# Fitting a minibinder to a DUF1643 protein

The starting design is an 80-residue minibinder that lays its third strand alongside a strand of a bacterial DUF1643 domain-containing protein.

Target sequence: MKIQKGAIISKCKKYQYALWRIWDPSKPLALFLTLNPSPTEENEDSATVLKCVELGNKHGFGGIVIGYIFGYRTEDPNEFINVTDPIGPENNDCLERFAAQAHTVIAAWGIRGTYKDRHDAIMRKIPKLHCFGITENGQPVHPLHVGDDAELKRIRVEKGE

Starting binder: ERTVRRLGRNDDIVVRLEKDDDGDDVLKITLRVDDLIERFRIDNFDPSEDVDDVVKEFLEFIKEKLGEIDEEDIERFLSR

In silico complex, binder last:
Amino acid sequence: MKIQKGAIISKCKKYQYALWRIWDPSKPLALFLTLNPSPTEENEDSATVLKCVELGNKHGFGGIVIGYIFGYRTEDPNEFINVTDPIGPENNDCLERFAAQAHTVIAAWGIRGTYKDRHDAIMRKIPKLHCFGITENGQPVHPLHVGDDAELKRIRVEKGE
Amino acid sequence: ERTVRRLGRNDDIVVRLEKDDDGDDVLKITLRVDDLIERFRIDNFDPSEDVDDVVKEFLEFIKEKLGEIDEEDIERFLSR
Repeated sequence: MKIQKGAIISKCKKYQYALWRIWDPSKPLALFLTLNPSPTEENEDSATVLKCVELGNKHGFGGIVIGYIFGYRTEDPNEFINVTDPIGPENNDCLERFAAQAHTVIAAWGIRGTYKDRHDAIMRKIPKLHCFGITENGQPVHPLHVGDDAELKRIRVEKGE
Repeated sequence: ERTVRRLGRNDDIVVRLEKDDDGDDVLKITLRVDDLIERFRIDNFDPSEDVDDVVKEFLEFIKEKLGEIDEEDIERFLSR
């Protein structure tokens, strides 16, 4: 089976909106919504990407798409305070398209997802979210903190109701 | 060995068959649509495969699984 890799990057290259890894195209895809892309992960699998692949494979998916609630490429999320637009102009449209096509959407942005209430905006925009756990501050657990025995669970989201 | 296909003035597809540092074949596909660059990579590509067939499979996959292109885009990409 061919391993398929890819990414979607803004023309200015400051933002990345998607990364995917496909190992079994006959199986469904999972969309992971994580915090932000690292600058190197287009060509190298970060620890986050490897964990998402592991989780996707464990739970019966044939591939993953990683979307980012902040599209700005950085190794340090603390840099967001120095960026006028850490989300990226095409990010919301991309996430909507990915979520519409994904079999399952997994929220996994961690405790930092509350920056500028981004978590609320995502939960209003994207229905039927799942997660592998909830942090103490009520956010879906980041992939690197998901335990080996974690179960995939539906988050109840009442968008506009 | 590289193939370049272009659709319209604002859309672009570039397909490249390259060797990595280990001498293995890599197929790379780059789509340029509006303000986005979409890049695809198949490591350890089997050079006996028909590149046009592989590209078609990928374009159908992108349409069906990612929603980034539609059927008219695929027809344009393959019409050269």

Binder residues D35, I37, R39 and R41 form backbone hydrogen bonds with target residues K11, I9, A7 and K5, respectively. Between them, the binder's L36 and E38 rest against the target's I8, and its F40 against W20. The binder's first helix also meets the target, around W20, I22 and L29.

All structures and binding outcomes here are computational predictions, and none has been measured. Each step mutates the best design so far, called the baseline, and is compared with it.

## The helix and the paired strand

Step 1 is L66A, in the binder's helix, where the leucine leans on the target's W20. The predicted binding verdict: worsened. A66 makes a backbone hydrogen bond to the target's R97, and the binder's E64 makes one to Q101, but both position 66 and F40 lose touch with W20. Alanine is probably too short to cover this hydrophobic surface. Leucine stays.

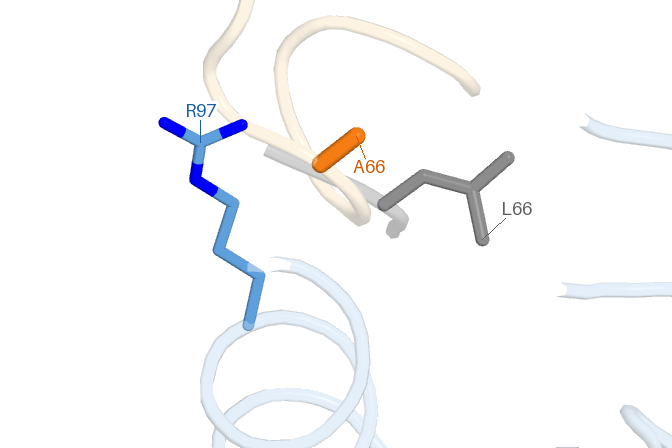
L66A near target R97, with the old binder laid onto the new pose; in the close-ups, the old side chain is gray, the new one orange and target residues blue. These views use one predicted model apiece and draw its polar contacts as dashes; only those that persist from model to model count as bonds in the text.

Step 2, R41A, changes a strand residue whose backbone bonds to the target's K5. The variant's predicted affinity comes out even with the baseline's. Alanine keeps the same bond, which needs no particular side chain, so the arginine seems to add little. The mutation is not carried forward.

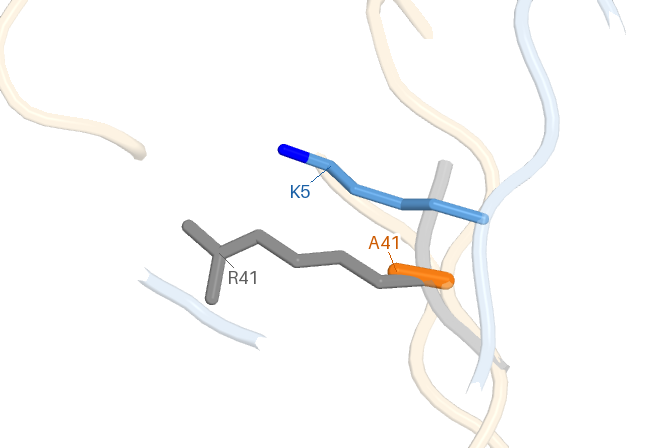
R41A beside target K5.

Step 3 combines L36Y and E68D. The binder's L36 sits against target I8, Y17 and E90, while E68, in a loop after the helix, touches I8 and forms a salt bridge with R97. Set against the baseline, this variant is predicted to bind less well.

Y36 keeps I8 and hydrogen-bonds to R97, but gives up Y17 and E90. The shorter D68 hardly reaches I8 or R97. Elsewhere, the binder's I37 loses its side-chain contact with K11, and its E49 loses a salt bridge to K2. A poorly fitting ring or a shortened acid could each be responsible, and both are dropped.

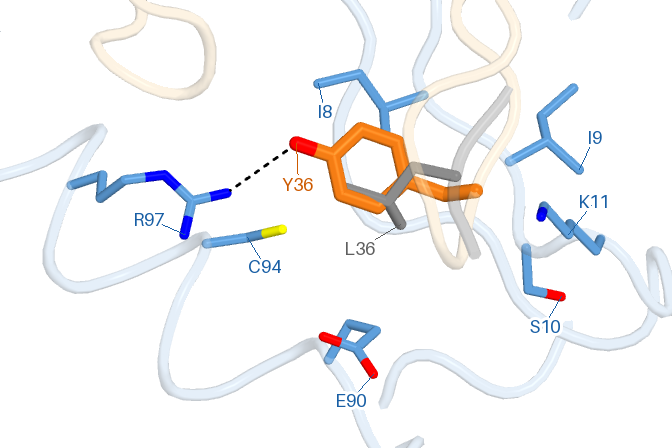
L36Y among target residues including I8, E90, C94 and R97.

Step 4 puts two aromatic residues on the strand, I37W and R41Y. The original residues pair with the target's backbone at I9 and K5, and I37 also lies against K11. Introduced together, the mutations are predicted to impair binding severely.

The backbone bonds survive. W37 touches K11 and K13, while Y41 adds a backbone bond to Q4, contacts K5 and N43, and hydrogen-bonds to E42. These additions do not explain the loss, and neither mutation can be singled out. A busier interface need not score better, and the baseline stands.

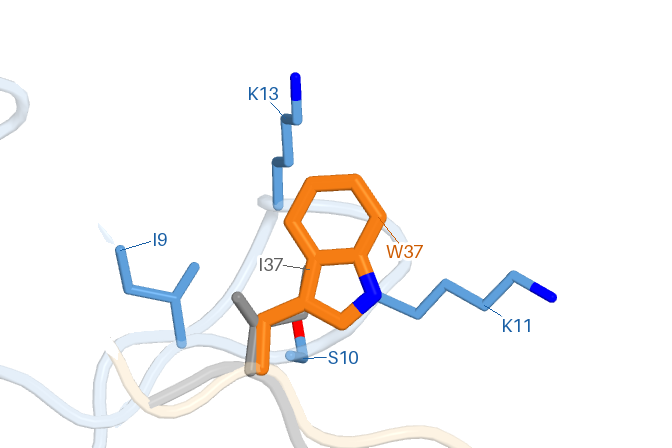
I37W beside target I9, S10, K11 and K13.

Step 5 is E38M, at a strand position that rests on the target's I8. Binding-wise, the variant is predicted to be improved. Methionine touches the same isoleucine, while the binder's L36 picks up C94 and its F40 trades W20 for Q4. The likely reason is a better chemical match: holding a carboxylate against a hydrocarbon side chain costs it favorable contact with water, whereas methionine is at home there. M38 joins the baseline.

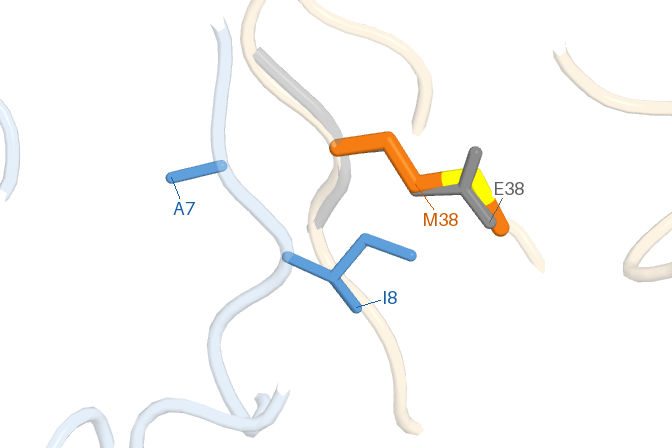
E38M next to target A7 and I8.

In step 6 the binder is changed by D35K. This loop aspartate bonds to the backbone of the target's K11 and lies against E90, a like charge. No net effect on binding is predicted. Lysine keeps the backbone bond and the contact with E90, but forms no salt bridge. Water may screen the charges here enough that reversing one matters little. D35 remains.

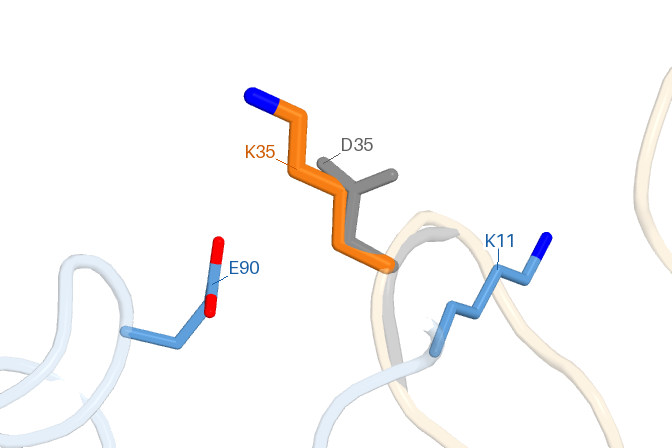
D35K with target K11 and E90.

## Around the target's W20 and F98

Step 7 is L66I. In the current baseline, the binder's L66 nestles among target W20, V65 and F98. The computed verdict on binding: worsened. Isoleucine holds on to F98 alone, and a new backbone hydrogen bond from the binder's D34 to K11 does not make up the difference. Although it is the same size as leucine, isoleucine branches closer to the backbone, which probably suits both this site and a helix less well. It is set aside.

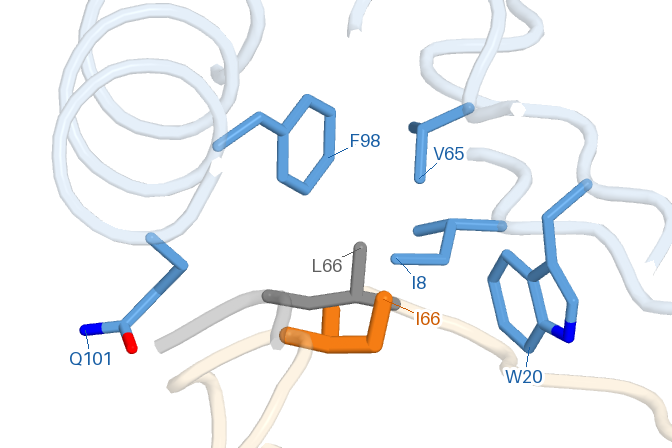
L66I among target I8, W20, V65, F98 and Q101.

Step 8 pairs E64D with E68M. The binder's E64, in the helix, only grazes the target's Q101, while E68 lies against R97 and F98 and forms a salt bridge with R97. The variant's predicted affinity comes out ahead of the baseline's.

D64 is just as marginal to the interface as E64 was. M68 gives up the salt bridge but contacts C94 as well as R97 and F98. Nonpolar contact along this target helix may be worth more than an exposed charge pair, though the two mutations are never tested apart. Both enter the baseline.

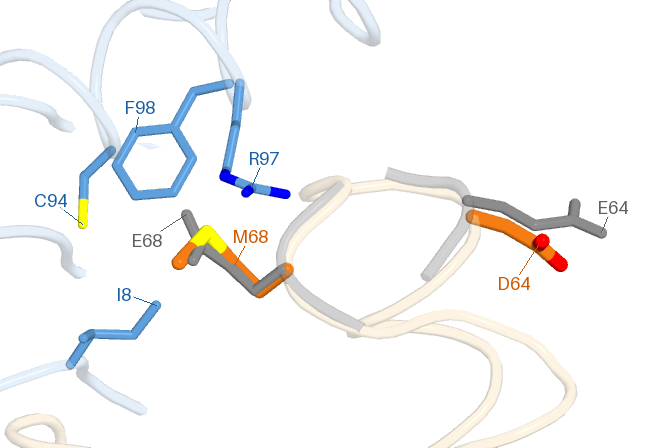
The E68M and E64D variant, with target I8, C94, R97 and F98.

Step 9, I62A, trims a helix residue that touches the target's W20. Set against the baseline, its predicted binding is about the same. Alanine has no consistent contact with the target, so the isoleucine's touch appears dispensable, perhaps because L66 still covers W20. The baseline keeps I62.

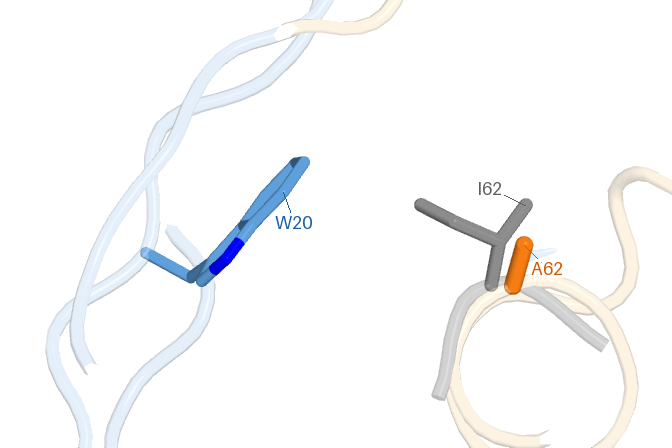
I62A near target W20.

## The strand beside K11 and K13

Step 10 is I37E. The binder's isoleucine bonds to the backbone of target I9 and rests its side chain on I9 and K11. When introduced, the mutation has no appreciable effect on predicted binding. Glutamate preserves the backbone bond and replaces the side-chain contacts with a salt bridge to K13, while the binder's R39 now touches I9. The gains and losses plausibly cancel, and I37 stays.

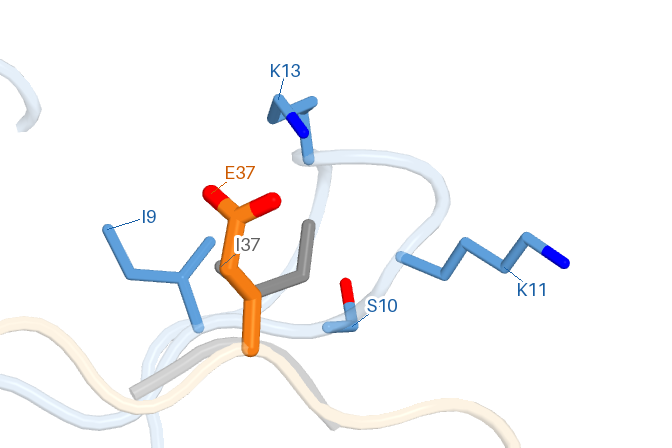
I37E alongside target I9, S10, K11 and K13.

## The patch formed by W20, V65 and F98

Step 11 tries L66F, replacing the leucine that sits against target W20, V65 and F98. Binding-wise, the variant is predicted to be impaired. Phenylalanine keeps those partners and adds I8, so lost contact cannot be the explanation. The rigid ring may be too bulky to settle comfortably. It is not kept.

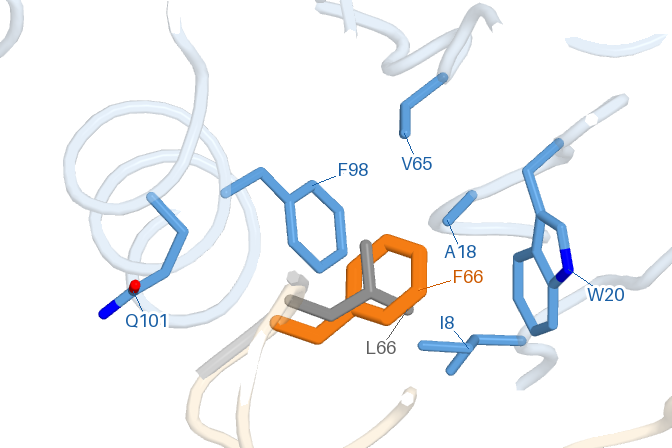
L66F amid target residues including I8, W20, V65 and F98.

Step 12 changes the same leucine, still against W20, V65 and F98, by L66M. What follows for predicted binding is no net change. Methionine meets the same target residues, probably because its flexible chain can fill much the same space. Taken with alanine, isoleucine and phenylalanine, this suggests a site that is particular about both size and shape. L66 stays in the baseline.

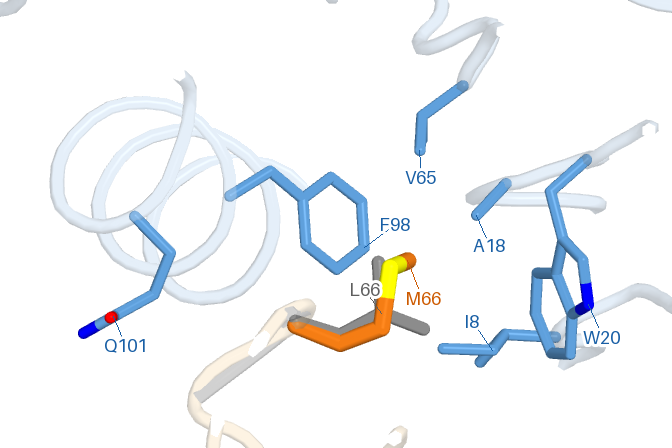
L66M amid target residues including I8, W20, V65 and F98.

## Along the paired strand

Step 13 is F40H. By now the binder's F40 only brushes target Q4, K5, G6 and W20. The predicted binding verdict: improved. Histidine lies against Q4 and hydrogen-bonds to both Q4 and W20, although the binder's I37 loses its side-chain contact with I9. Glutamine's amide and tryptophan's ring NH offer polar partners that phenylalanine cannot use in this way, which likely explains the gain. H40 is carried forward.

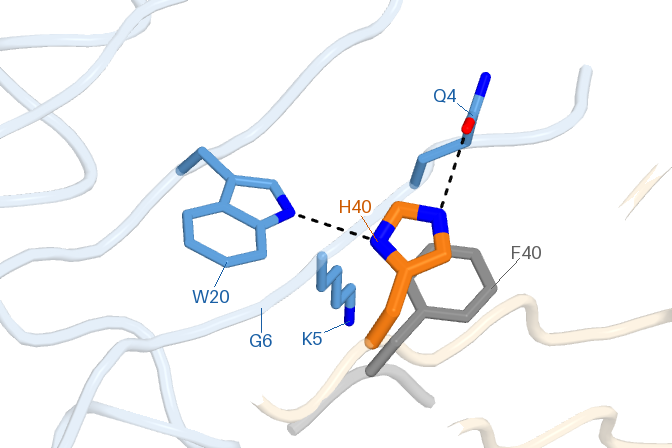
F40H with target Q4, K5, G6 and W20.

Step 14, D43S, removes the binder aspartate that forms a salt bridge with the target's K5. Predicted affinity comes out even with the baseline's. Serine loses the bridge and makes only glancing contact with K2 and I3. Charge pairs at the rim of an interface often contribute little because water competes for both partners, and that may apply here. D43 is retained.

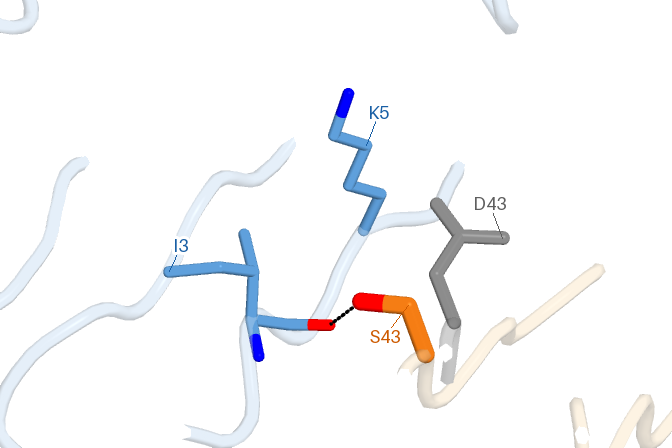
D43S near target I3 and K5.

Step 15 revisits D35K on the updated baseline, where the binder's D35 still bonds to the backbone of K11 and sits near the target's acidic E90. Set against that baseline, its predicted binding is indistinguishable. Lysine again keeps the backbone bond and touches E90 without a salt bridge, reinforcing the idea that charge matters little here. The mutation is left out.

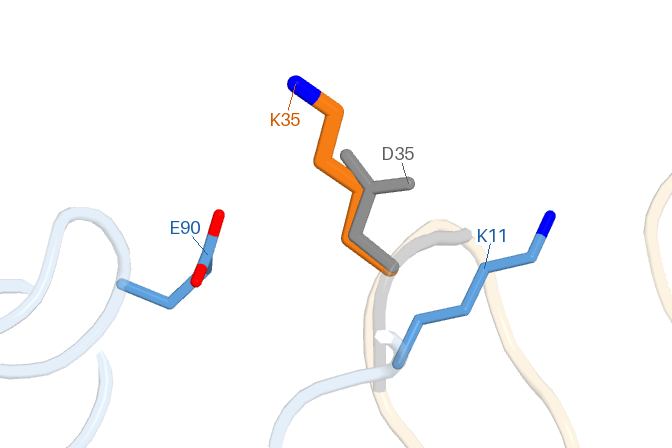
D35K on the updated baseline, with target K11 and E90.

## The whole interface

The best design is the one from step 13, carrying E38M, F40H, E64D and E68M. It is predicted to bind far better than the starting design, and its interface is modelled with confidence.

Final binder: ERTVRRLGRNDDIVVRLEKDDDGDDVLKITLRVDDLIMRHRIDNFDPSEDVDDVVKEFLEFIKDKLGMIDEEDIERFLSR

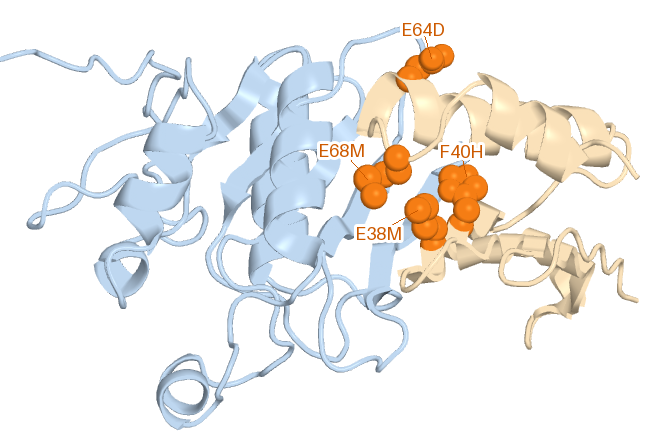
The whole final complex, with the target pale blue, the binder pale orange and the side chains that differ from the start as orange spheres.

## What this target wants

The predictions favor a binder whose backbone at positions 35, 37, 39 and 41 pairs with the target's K11, I9, A7 and K5, with well-matched side chains close by. Position 38 does better with nonpolar methionine than with glutamate against target I8. Position 40 favors histidine, a polar ring that can hydrogen-bond to Q4 and W20. Position 66 needs leucine or methionine against W20, V65 and F98. Methionine at 68 also looks well suited to C94, R97 and F98, though its support is shared with E64D. Leucine at 36 holds its place against I8 and Y17.

There is more freedom elsewhere: lysine at 35, glutamate at 37, alanine at 41 or 62, and serine at 43 each leave predicted binding about level. The predictions argue against alanine, isoleucine or phenylalanine at 66, against L36Y combined with E68D, and most strongly against the aromatic pair I37W and R41Y.